The target is an SGNH/GDSL hydrolase family protein from Pedobacter.

Target sequence: MKVLLSVVLFSFLTSACSKQPNMSEIDQPNPRTIPTSGQSRTYLALGDSYTIGESVKQSESFPFQLQSLLKNNGINVATPKIIATTGWTTSDLQSAIVQAKLTQKFDFVTLLIGVNNQYRGNSIETYKKEFAELLQTAVLFANGDKTKVFVVSIPDWGVTPFGKNAGKSPQVIASEIDSFNAVNEQITISAGISYTNITPASRKASSDLSLVANDGLHPSAKMYSEWADALSPKVSAVLK

Starting minibinder sequence: RDRDRERDRRELRSFFRRNPRAHRELQEFIERHKDRRDPEAEARVVAALVKSPRLRRVLLEEAREGDYEEIFEKFLSI

Structure prediction before any mutation:
Amino acid sequence: MKVLLSVVLFSFLTSACSKQPNMSEIDQPNPRTIPTSGQSRTYLALGDSYTIGESVKQSESFPFQLQSLLKNNGINVATPKIIATTGWTTSDLQSAIVQAKLTQKFDFVTLLIGVNNQYRGNSIETYKKEFAELLQTAVLFANGDKTKVFVVSIPDWGVTPFGKNAGKSPQVIASEIDSFNAVNEQITISAGISYTNITPASRKASSDLSLVANDGLHPSAKMYSEWADALSPKVSAVLK
Amino acid sequence: RDRDRERDRRELRSFFRRNPRAHRELQEFIERHKDRRDPEAEARVVAALVKSPRLRRVLLEEAREGDYEEIFEKFLSI
Repeated sequence: MKVLLSVVLFSFLTSACSKQPNMSEIDQPNPRTIPTSGQSRTYLALGDSYTIGESVKQSESFPFQLQSLLKNNGINVATPKIIATTGWTTSDLQSAIVQAKLTQKFDFVTLLIGVNNQYRGNSIETYKKEFAELLQTAVLFANGDKTKVFVVSIPDWGVTPFGKNAGKSPQVIASEIDSFNAVNEQITISAGISYTNITPASRKASSDLSLVANDGLHPSAKMYSEWADALSPKVSAVLK
Repeated sequence: RDRDRERDRRELRSFFRRNPRAHRELQEFIERHKDRRDPEAEARVVAALVKSPRLRRVLLEEAREGDYEEIFEKFLSI
């Protein structure tokens, strides 16, 4: 048996509880504890085209829609920091994170990555290793707090107009997407980290083109609103 | 300059997404030539697939500056 369970030691110590009195929220004996001004929660979004919002406005991408939903629920979130670009594999995202030289920690982190590993035919063993490394990196950016990391599954691009004309059958694409998602789900859940499965929602695009952007491939604002809606209650529950 | 170049790249990505036949044909060309590149054949296939002279030039410049892996990443990816 050659597989090391590379359980990188996640700090389960709740060091994220080091609260600084950095605004007037301490001066409020009122049970309303959500900050209303001056101090914003910080959000790092890691991914690819599905995070940067290829072919939609930035305000329509799921990180910015999530920011808006959280603000509507009384959780002020600063402009999301995005490390994502169309076409990135897991190794491209790793390189970009290193090059960004971020020393900041964030109040929560989303991770959605792997469609281009599947699309490019990268081995699932390479994806497994690199996804696990990225998940550890996301935890470090969440100041070691696993409850502040949110993994999102890979959508099924095979059902889109582009996917139906890509030369590989939609059924093969679906099967491969499911295989990559089985890997990222197992790693995520085994680490005790939140997993949000949006892949069934993405498959609605097979019969509803309002869920696809004008490029015939990437999600529309409407599709992204479903993903943001799925994430919002989970993120709210840990930011209160 | 760099803003124009980034806009041109986005335009070229958008073109291949709206034109899945052109996308497939460029992928197949790359697969046939990955072990031995042929710049004249590259120019011919780009001319056949991309009707805009400006976007043809952008794609050929990107191909000259990088390898097929970079072309895939920039223009033929999800």

All structures here, and the effect of every edit, are computed predictions rather than measurements.

## Trial 1: Gly66 and Glu73

What happens when the starting binder changes glycine 66 to asparagine and glutamate 73 to lysine?

It is predicted to bind far better, and both edits are kept. Glu73, on the binder's fifth helix, puts a negative charge beside the target's Asp92, whereas Lys73 forms a salt bridge with it. Loop position 66 makes no steady target contact either way. Turning repulsion into attraction is the likely explanation, although this trial does not separate the edits.

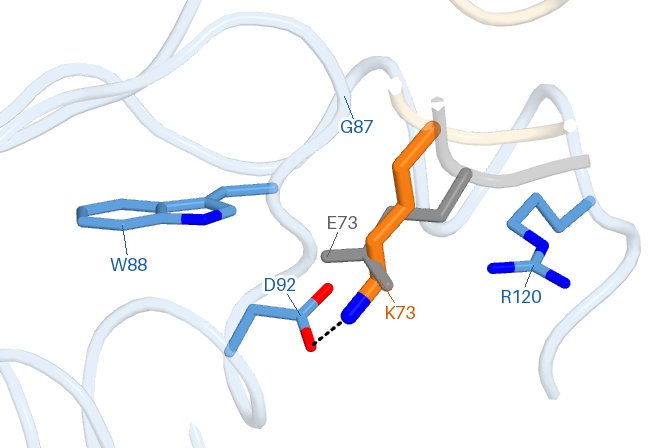
Glutamate 73 to lysine near target Asp92 and Arg120, with the old side chain gray, the new one orange and target residues blue. Dashes in these pictures mark polar contacts in a single prediction; the text follows the consensus of the predictions, so the two can differ.

## Trial 2: Arg17

How does the best design so far respond to changing arginine 17 to serine, in its first helix?

The modelled interaction gets stronger, so Ser17 is carried forward. Arg17 forms salt bridges with the target's Glu54 and Asp215 and rests against Leu217 and His218. Serine gives up both bridges but still touches Asp215 and Leu217, and it hydrogen-bonds to the Asp215 backbone. A small polar side chain may fit this target loop more comfortably.

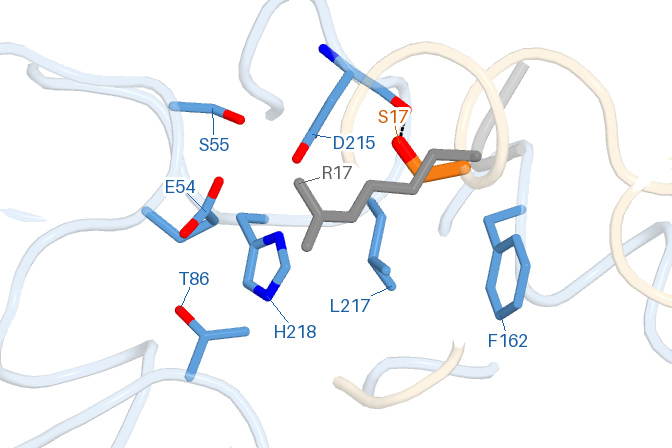
Arginine 17 to serine, with target Glu54, Asp215, Leu217 and His218.

## Trial 3: Glu69

What comes of changing glutamate 69 to methionine, on the fifth helix?

Predicted binding is far worse, and Glu69 stays. Its salt bridge with the target's Arg120 is lost, and the uncharged methionine only grazes Asp92. The binder shifts, drawing its Arg13 away from target Glu54 and toward Phe162. The charge pair may help position this version of the binder.

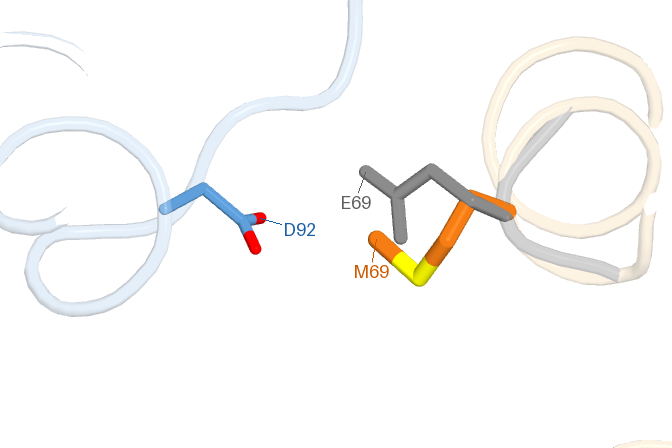
Glutamate 69 to methionine near target Asp92, with the old binder overlaid on the new pose.

## Trial 4: Ser17 and Lys73

What if serine 17 to asparagine is paired with lysine 73 to asparagine?

The modelled interaction gets much weaker, and neither edit is kept. Asn17 touches the target's Asp215 without serine's hydrogen bond or its contact with Leu217. Asn73 hydrogen-bonds to target Arg120 in place of the salt bridge with Asp92. Either loss could matter, and their shares cannot be told apart.

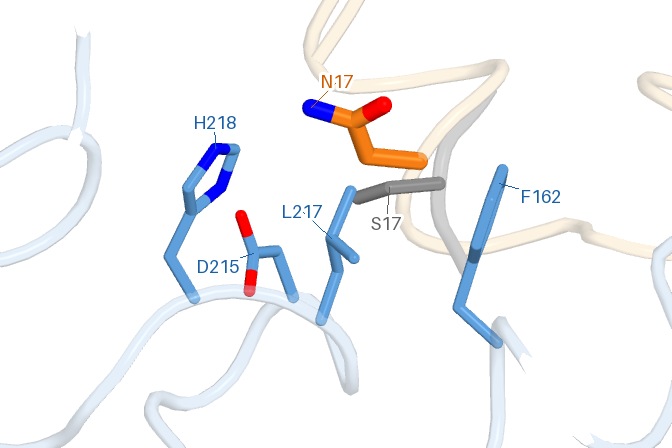
Serine 17 to asparagine, with target Phe162, Asp215, Leu217 and His218.

## Trial 5: Arg24

On the second helix, what is the effect of arginine 24 to serine?

This variant is predicted to bind far worse than the best design so far and is dropped. Arg24 hydrogen-bonds to the backbone of the target's Asn165, while serine finds no lasting contact. The binder also moves, breaking the salt bridge from its Arg13 to target Glu54. Serine is probably too short to span the gap that arginine crosses.

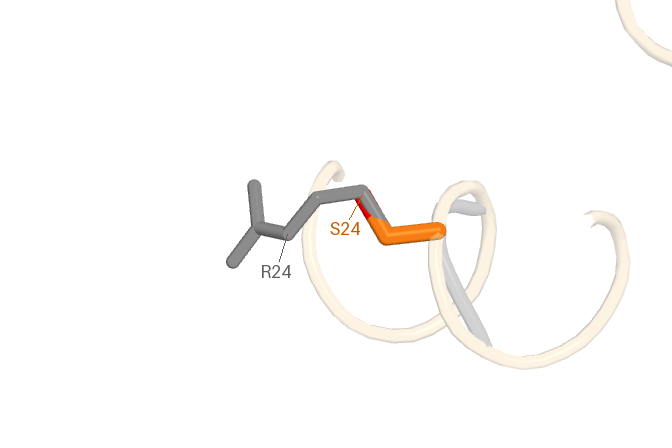
Arginine 24 to serine, with the old binder overlaid on the new pose and no target residue near enough to draw.

## Trial 6: His23

How does histidine 23 to phenylalanine, on the same helix, fare?

It makes the modelled interaction much weaker, so His23 remains. Histidine lies against the target's Phe162 and hydrogen-bonds to Tyr119. Phenylalanine touches both, but its ring cannot make that bond. The binder's Gln27 gains a hydrogen bond to Tyr119 without rescuing the design, which suggests that histidine's polar ring matters in its own right.

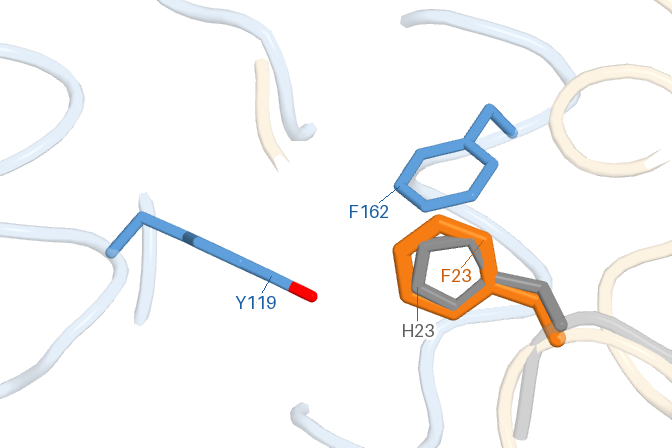
Histidine 23 to phenylalanine beside target Tyr119 and Phe162.

## Trial 7: Ile78

What does isoleucine 78 to leucine do at the binder's C-terminus?

Predicted binding is about the same, and Ile78 is retained. Both residues make backbone hydrogen bonds to the target's Ser49, Gly87 and Asn116 and nestle among Val115, Tyr119, Trp157 and Leu217. Leucine trades contact with Tyr50 for Phe162. This largely hydrophobic pocket appears to accept either shape.

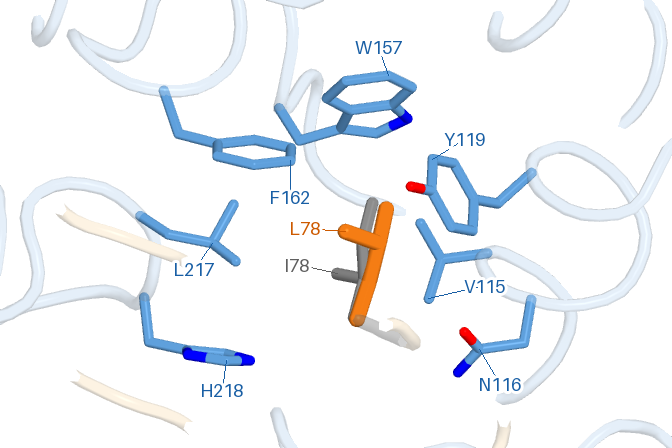
Isoleucine 78 to leucine among target Val115, Tyr119, Trp157, Phe162 and Leu217.

## Trial 8: Phe72 and Lys73

What follows from combining phenylalanine 72 to valine with lysine 73 to glutamate?

The pair is predicted to bind far worse, and both edits are discarded. Phe72, on the fifth helix, leans on the target's Tyr119 and Arg120, whereas valine holds no steady contact. Glu73 again sets a negative charge beside target Asp92, and the binder shifts. Lost packing and charge repulsion are both plausible causes, but neither is isolated here.

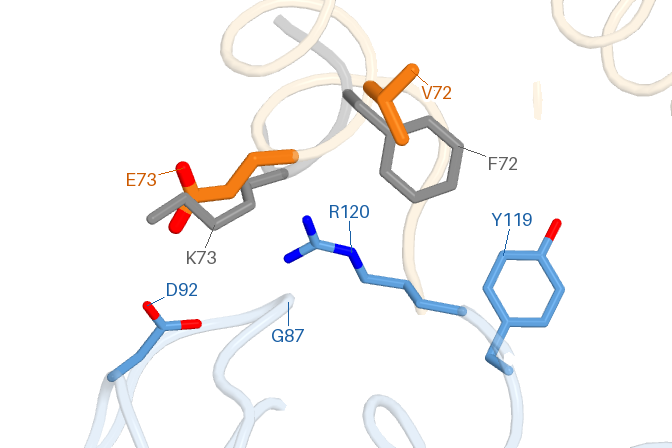
Phenylalanine 72 to valine and lysine 73 to glutamate, with target Asp92, Tyr119 and Arg120.

## Trial 9: Ser77

In the binder's terminal loop, how does serine 77 to threonine compare?

The modelled interaction is essentially unchanged, so Ser77 stays. Serine only brushes the target, while threonine settles against its Thr86 and Gly87 and hydrogen-bonds to Asn116. Elsewhere, the binder's Ser17 and Leu76 lose hydrogen bonds to target Asp215 and Tyr119, respectively. The gains and losses may cancel.

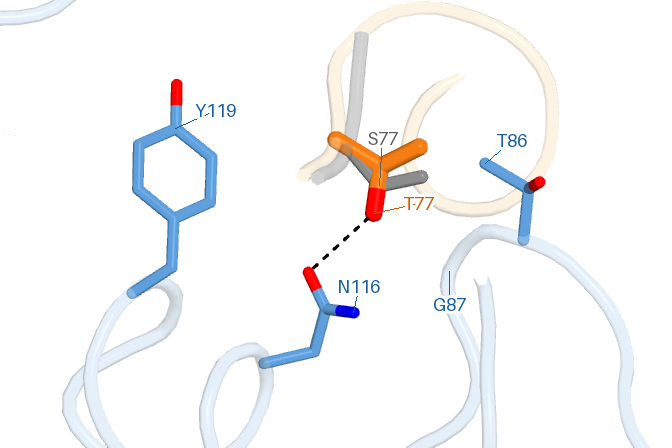
Serine 77 to threonine, with target Thr86, Gly87, Asn116 and Tyr119.

## Trial 10: Arg24 and Ile78

What about arginine 24 to lysine together with isoleucine 78 to lysine?

Binding is predicted to be far worse, and neither edit goes forward. The variant cannot be placed reliably on the target, so its contacts are unknown. Burying a charge in the hydrophobic pocket that holds Ile78 would probably be costly, but Lys24 might also miss arginine's bond to target Asn165.

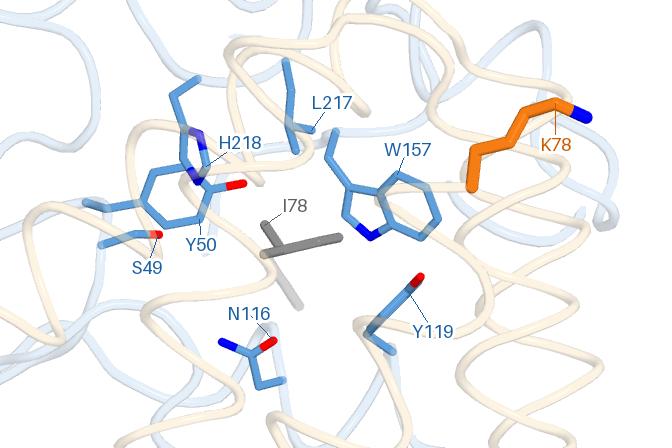
Isoleucine 78 to lysine, with the variant overlaid on the earlier design's pose near target Tyr50, Tyr119, Trp157 and Leu217.

## Trial 11: Arg10

What results from changing arginine 10 to alanine, in the first helix?

The modelled interaction gets weaker, and Arg10 is kept. Both side chains merely skim the target's Glu54. The binder's Ser17 loses its hydrogen bond to target Asp215, but that also happens in trials 7 and 9 at no evident cost. The contacts do not explain this result.

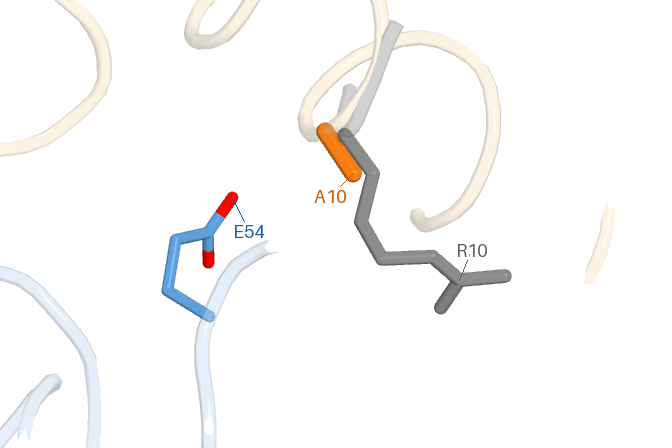
Arginine 10 to alanine near target Glu54.

## Trial 12: Phe72

How does the binder respond to phenylalanine 72 to methionine?

It is predicted to bind better and becomes the best design so far. The ring's packing against the target's Tyr119 and Arg120 gives way to a hydrogen bond from the Met72 backbone to Arg120. The binder's Pro20 gains contact with target Phe162, its Gln27 bonds to Tyr119, and its Lys73 presses against Asp92.

Binder Ser17 and Leu76 lose their bonds to target Asp215 and Tyr119, and Glu69 loses its salt bridge to Arg120, so that bridge alone may not explain trial 3. Since a backbone bond needs no particular side chain, flexible methionine may help by letting the interface resettle.

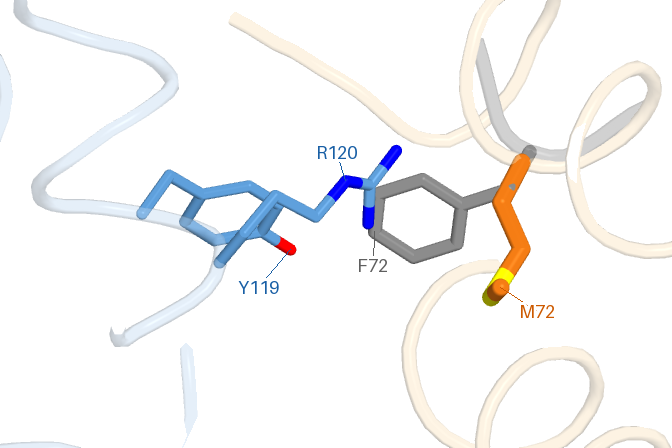
Phenylalanine 72 to methionine beside target Tyr119 and Arg120.

## Trial 13: His23

With Met72 in place, what does histidine 23 to isoleucine do?

The modelled interaction becomes far weaker, and the edit is dropped. Isoleucine lies against the target's Tyr119 and Arg120, without histidine's hydrogen bond to Tyr119 or contact with Phe162. The binder shifts, and its Arg13 leaves target Glu54 and Thr86. Both nonpolar replacements at position 23 fare poorly, pointing to a need for hydrogen bonding there.

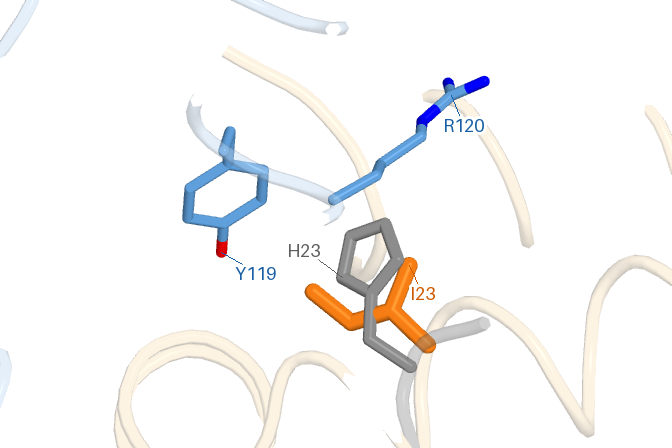
Histidine 23 to isoleucine near target Tyr119 and Arg120, with the old binder overlaid on the new pose.

## Trial 14: Ile78

What is the outcome of isoleucine 78 to valine?

Predicted binding holds roughly level, and the design keeps Ile78. Valine preserves the backbone hydrogen bonds to the target's Ser49 and Asn116 and still touches Tyr50, Val115, Tyr119 and Trp157. One carbon smaller, it no longer packs against Phe162 or Leu217, so those contacts seem dispensable for this residue.

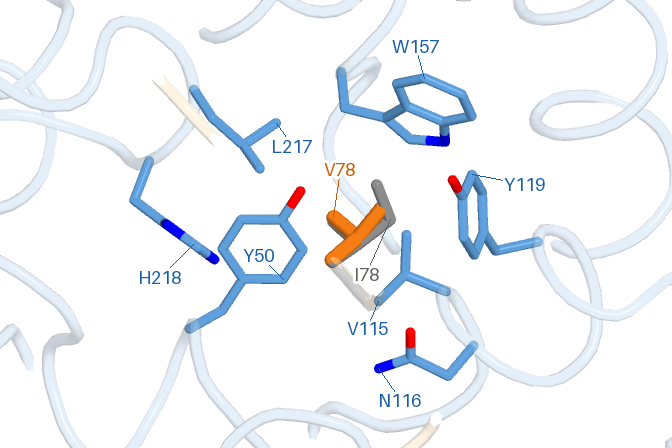
Isoleucine 78 to valine among target Tyr50, Val115, Tyr119, Trp157 and Leu217.

## Trial 15: Lys73

What happens with lysine 73 to aspartate on its own?

The variant is predicted to bind far worse, so Lys73 remains. Lysine touches the target's Gly87 and forms a salt bridge with Asp92. Aspartate instead brings a like charge close to Asp92, and its new salt bridge with target Arg120 does not compensate. This single edit supports the inference from trials 1, 4 and 8 that position 73 favors a positive charge.

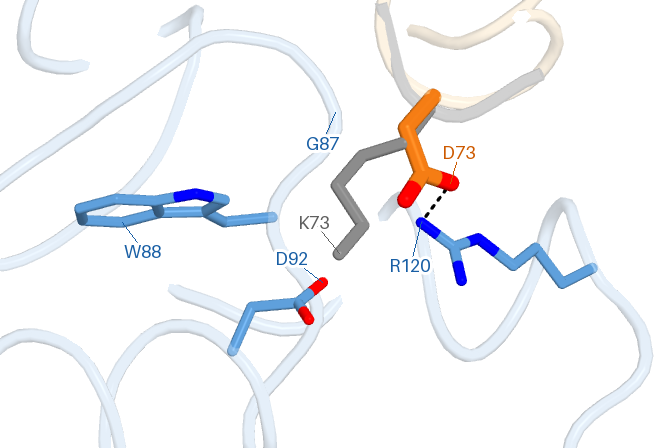
Lysine 73 to aspartate, with target Gly87, Trp88, Asp92 and Arg120.

## Trial 16: Gln27

How does glutamine 27 to isoleucine, on the second helix, turn out?

A much weaker modelled interaction results, and Gln27 stays. Glutamine hydrogen-bonds to the target's Tyr119, while isoleucine only rests against it. The binder's Arg24 also ends up near the like-charged target Lys168, and its Arg13 loses Glu54 and Thr86. As at position 23, nonpolar contact appears to be a poor substitute for a hydrogen bond to this tyrosine.

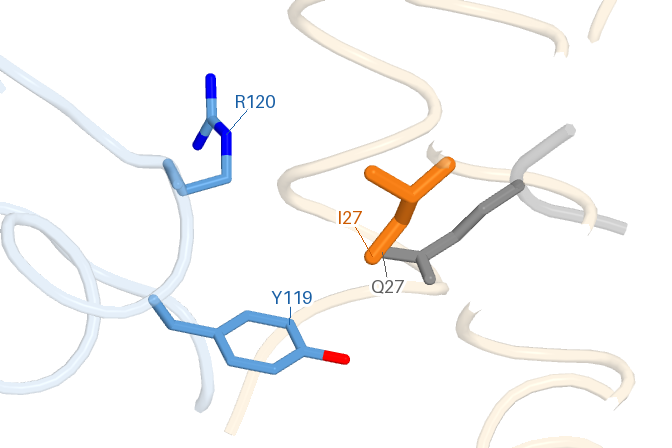
Glutamine 27 to isoleucine beside target Tyr119 and Arg120.

## The best design overall

Which design comes out ahead?

The design from trial 12 does, and it is predicted to bind far better than the start, with a confidently modelled interface. It carries arginine 17 to serine, glycine 66 to asparagine, phenylalanine 72 to methionine and glutamate 73 to lysine.

Final sequence: RDRDRERDRRELRSFFSRNPRAHRELQEFIERHKDRRDPEAEARVVAALVKSPRLRRVLLEEARENDYEEIMKKFLSI

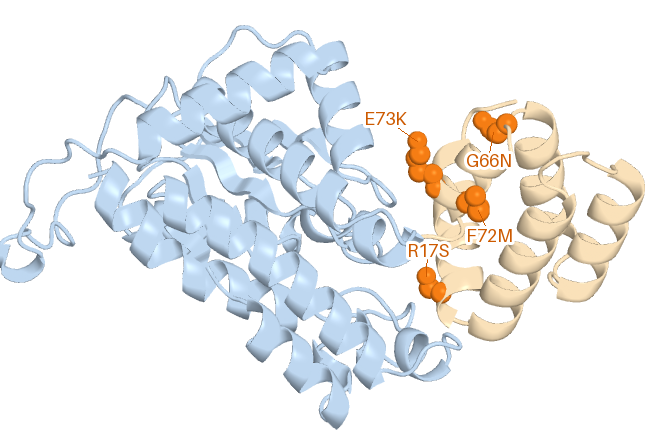
The whole final complex, with the target pale blue, the binder pale orange and side chains that differ from the start as orange spheres.

What does this target want from a binder?

The predictions favor an aliphatic residue at binder position 78, with its side chain in the pocket around target Val115, Tyr119 and Trp157 and its backbone bonded to Ser49 and Asn116. Isoleucine, leucine and valine serve about equally. On the binder's fifth helix, they favor a positive Lys73 facing target Asp92, flexible methionine over phenylalanine at 72, and glutamate over methionine at 69.

The binder's second helix does best with hydrogen-bonding side chains: His23 and Gln27 for target Tyr119, and a long Arg24 for the Asn165 backbone. On its first helix, a small Ser17 suits the target's Asp215 loop, and Arg10 is preferred to alanine for unclear reasons. Binder Arg13 pairs with target Glu54, though no edit tests it.

The predictions argue against a negative charge at binder position 73, nonpolar replacements at 23 and 27, and a short side chain at 24. Valine at 72 and lysine at 78 also look unfavorable, though each is seen only alongside another edit.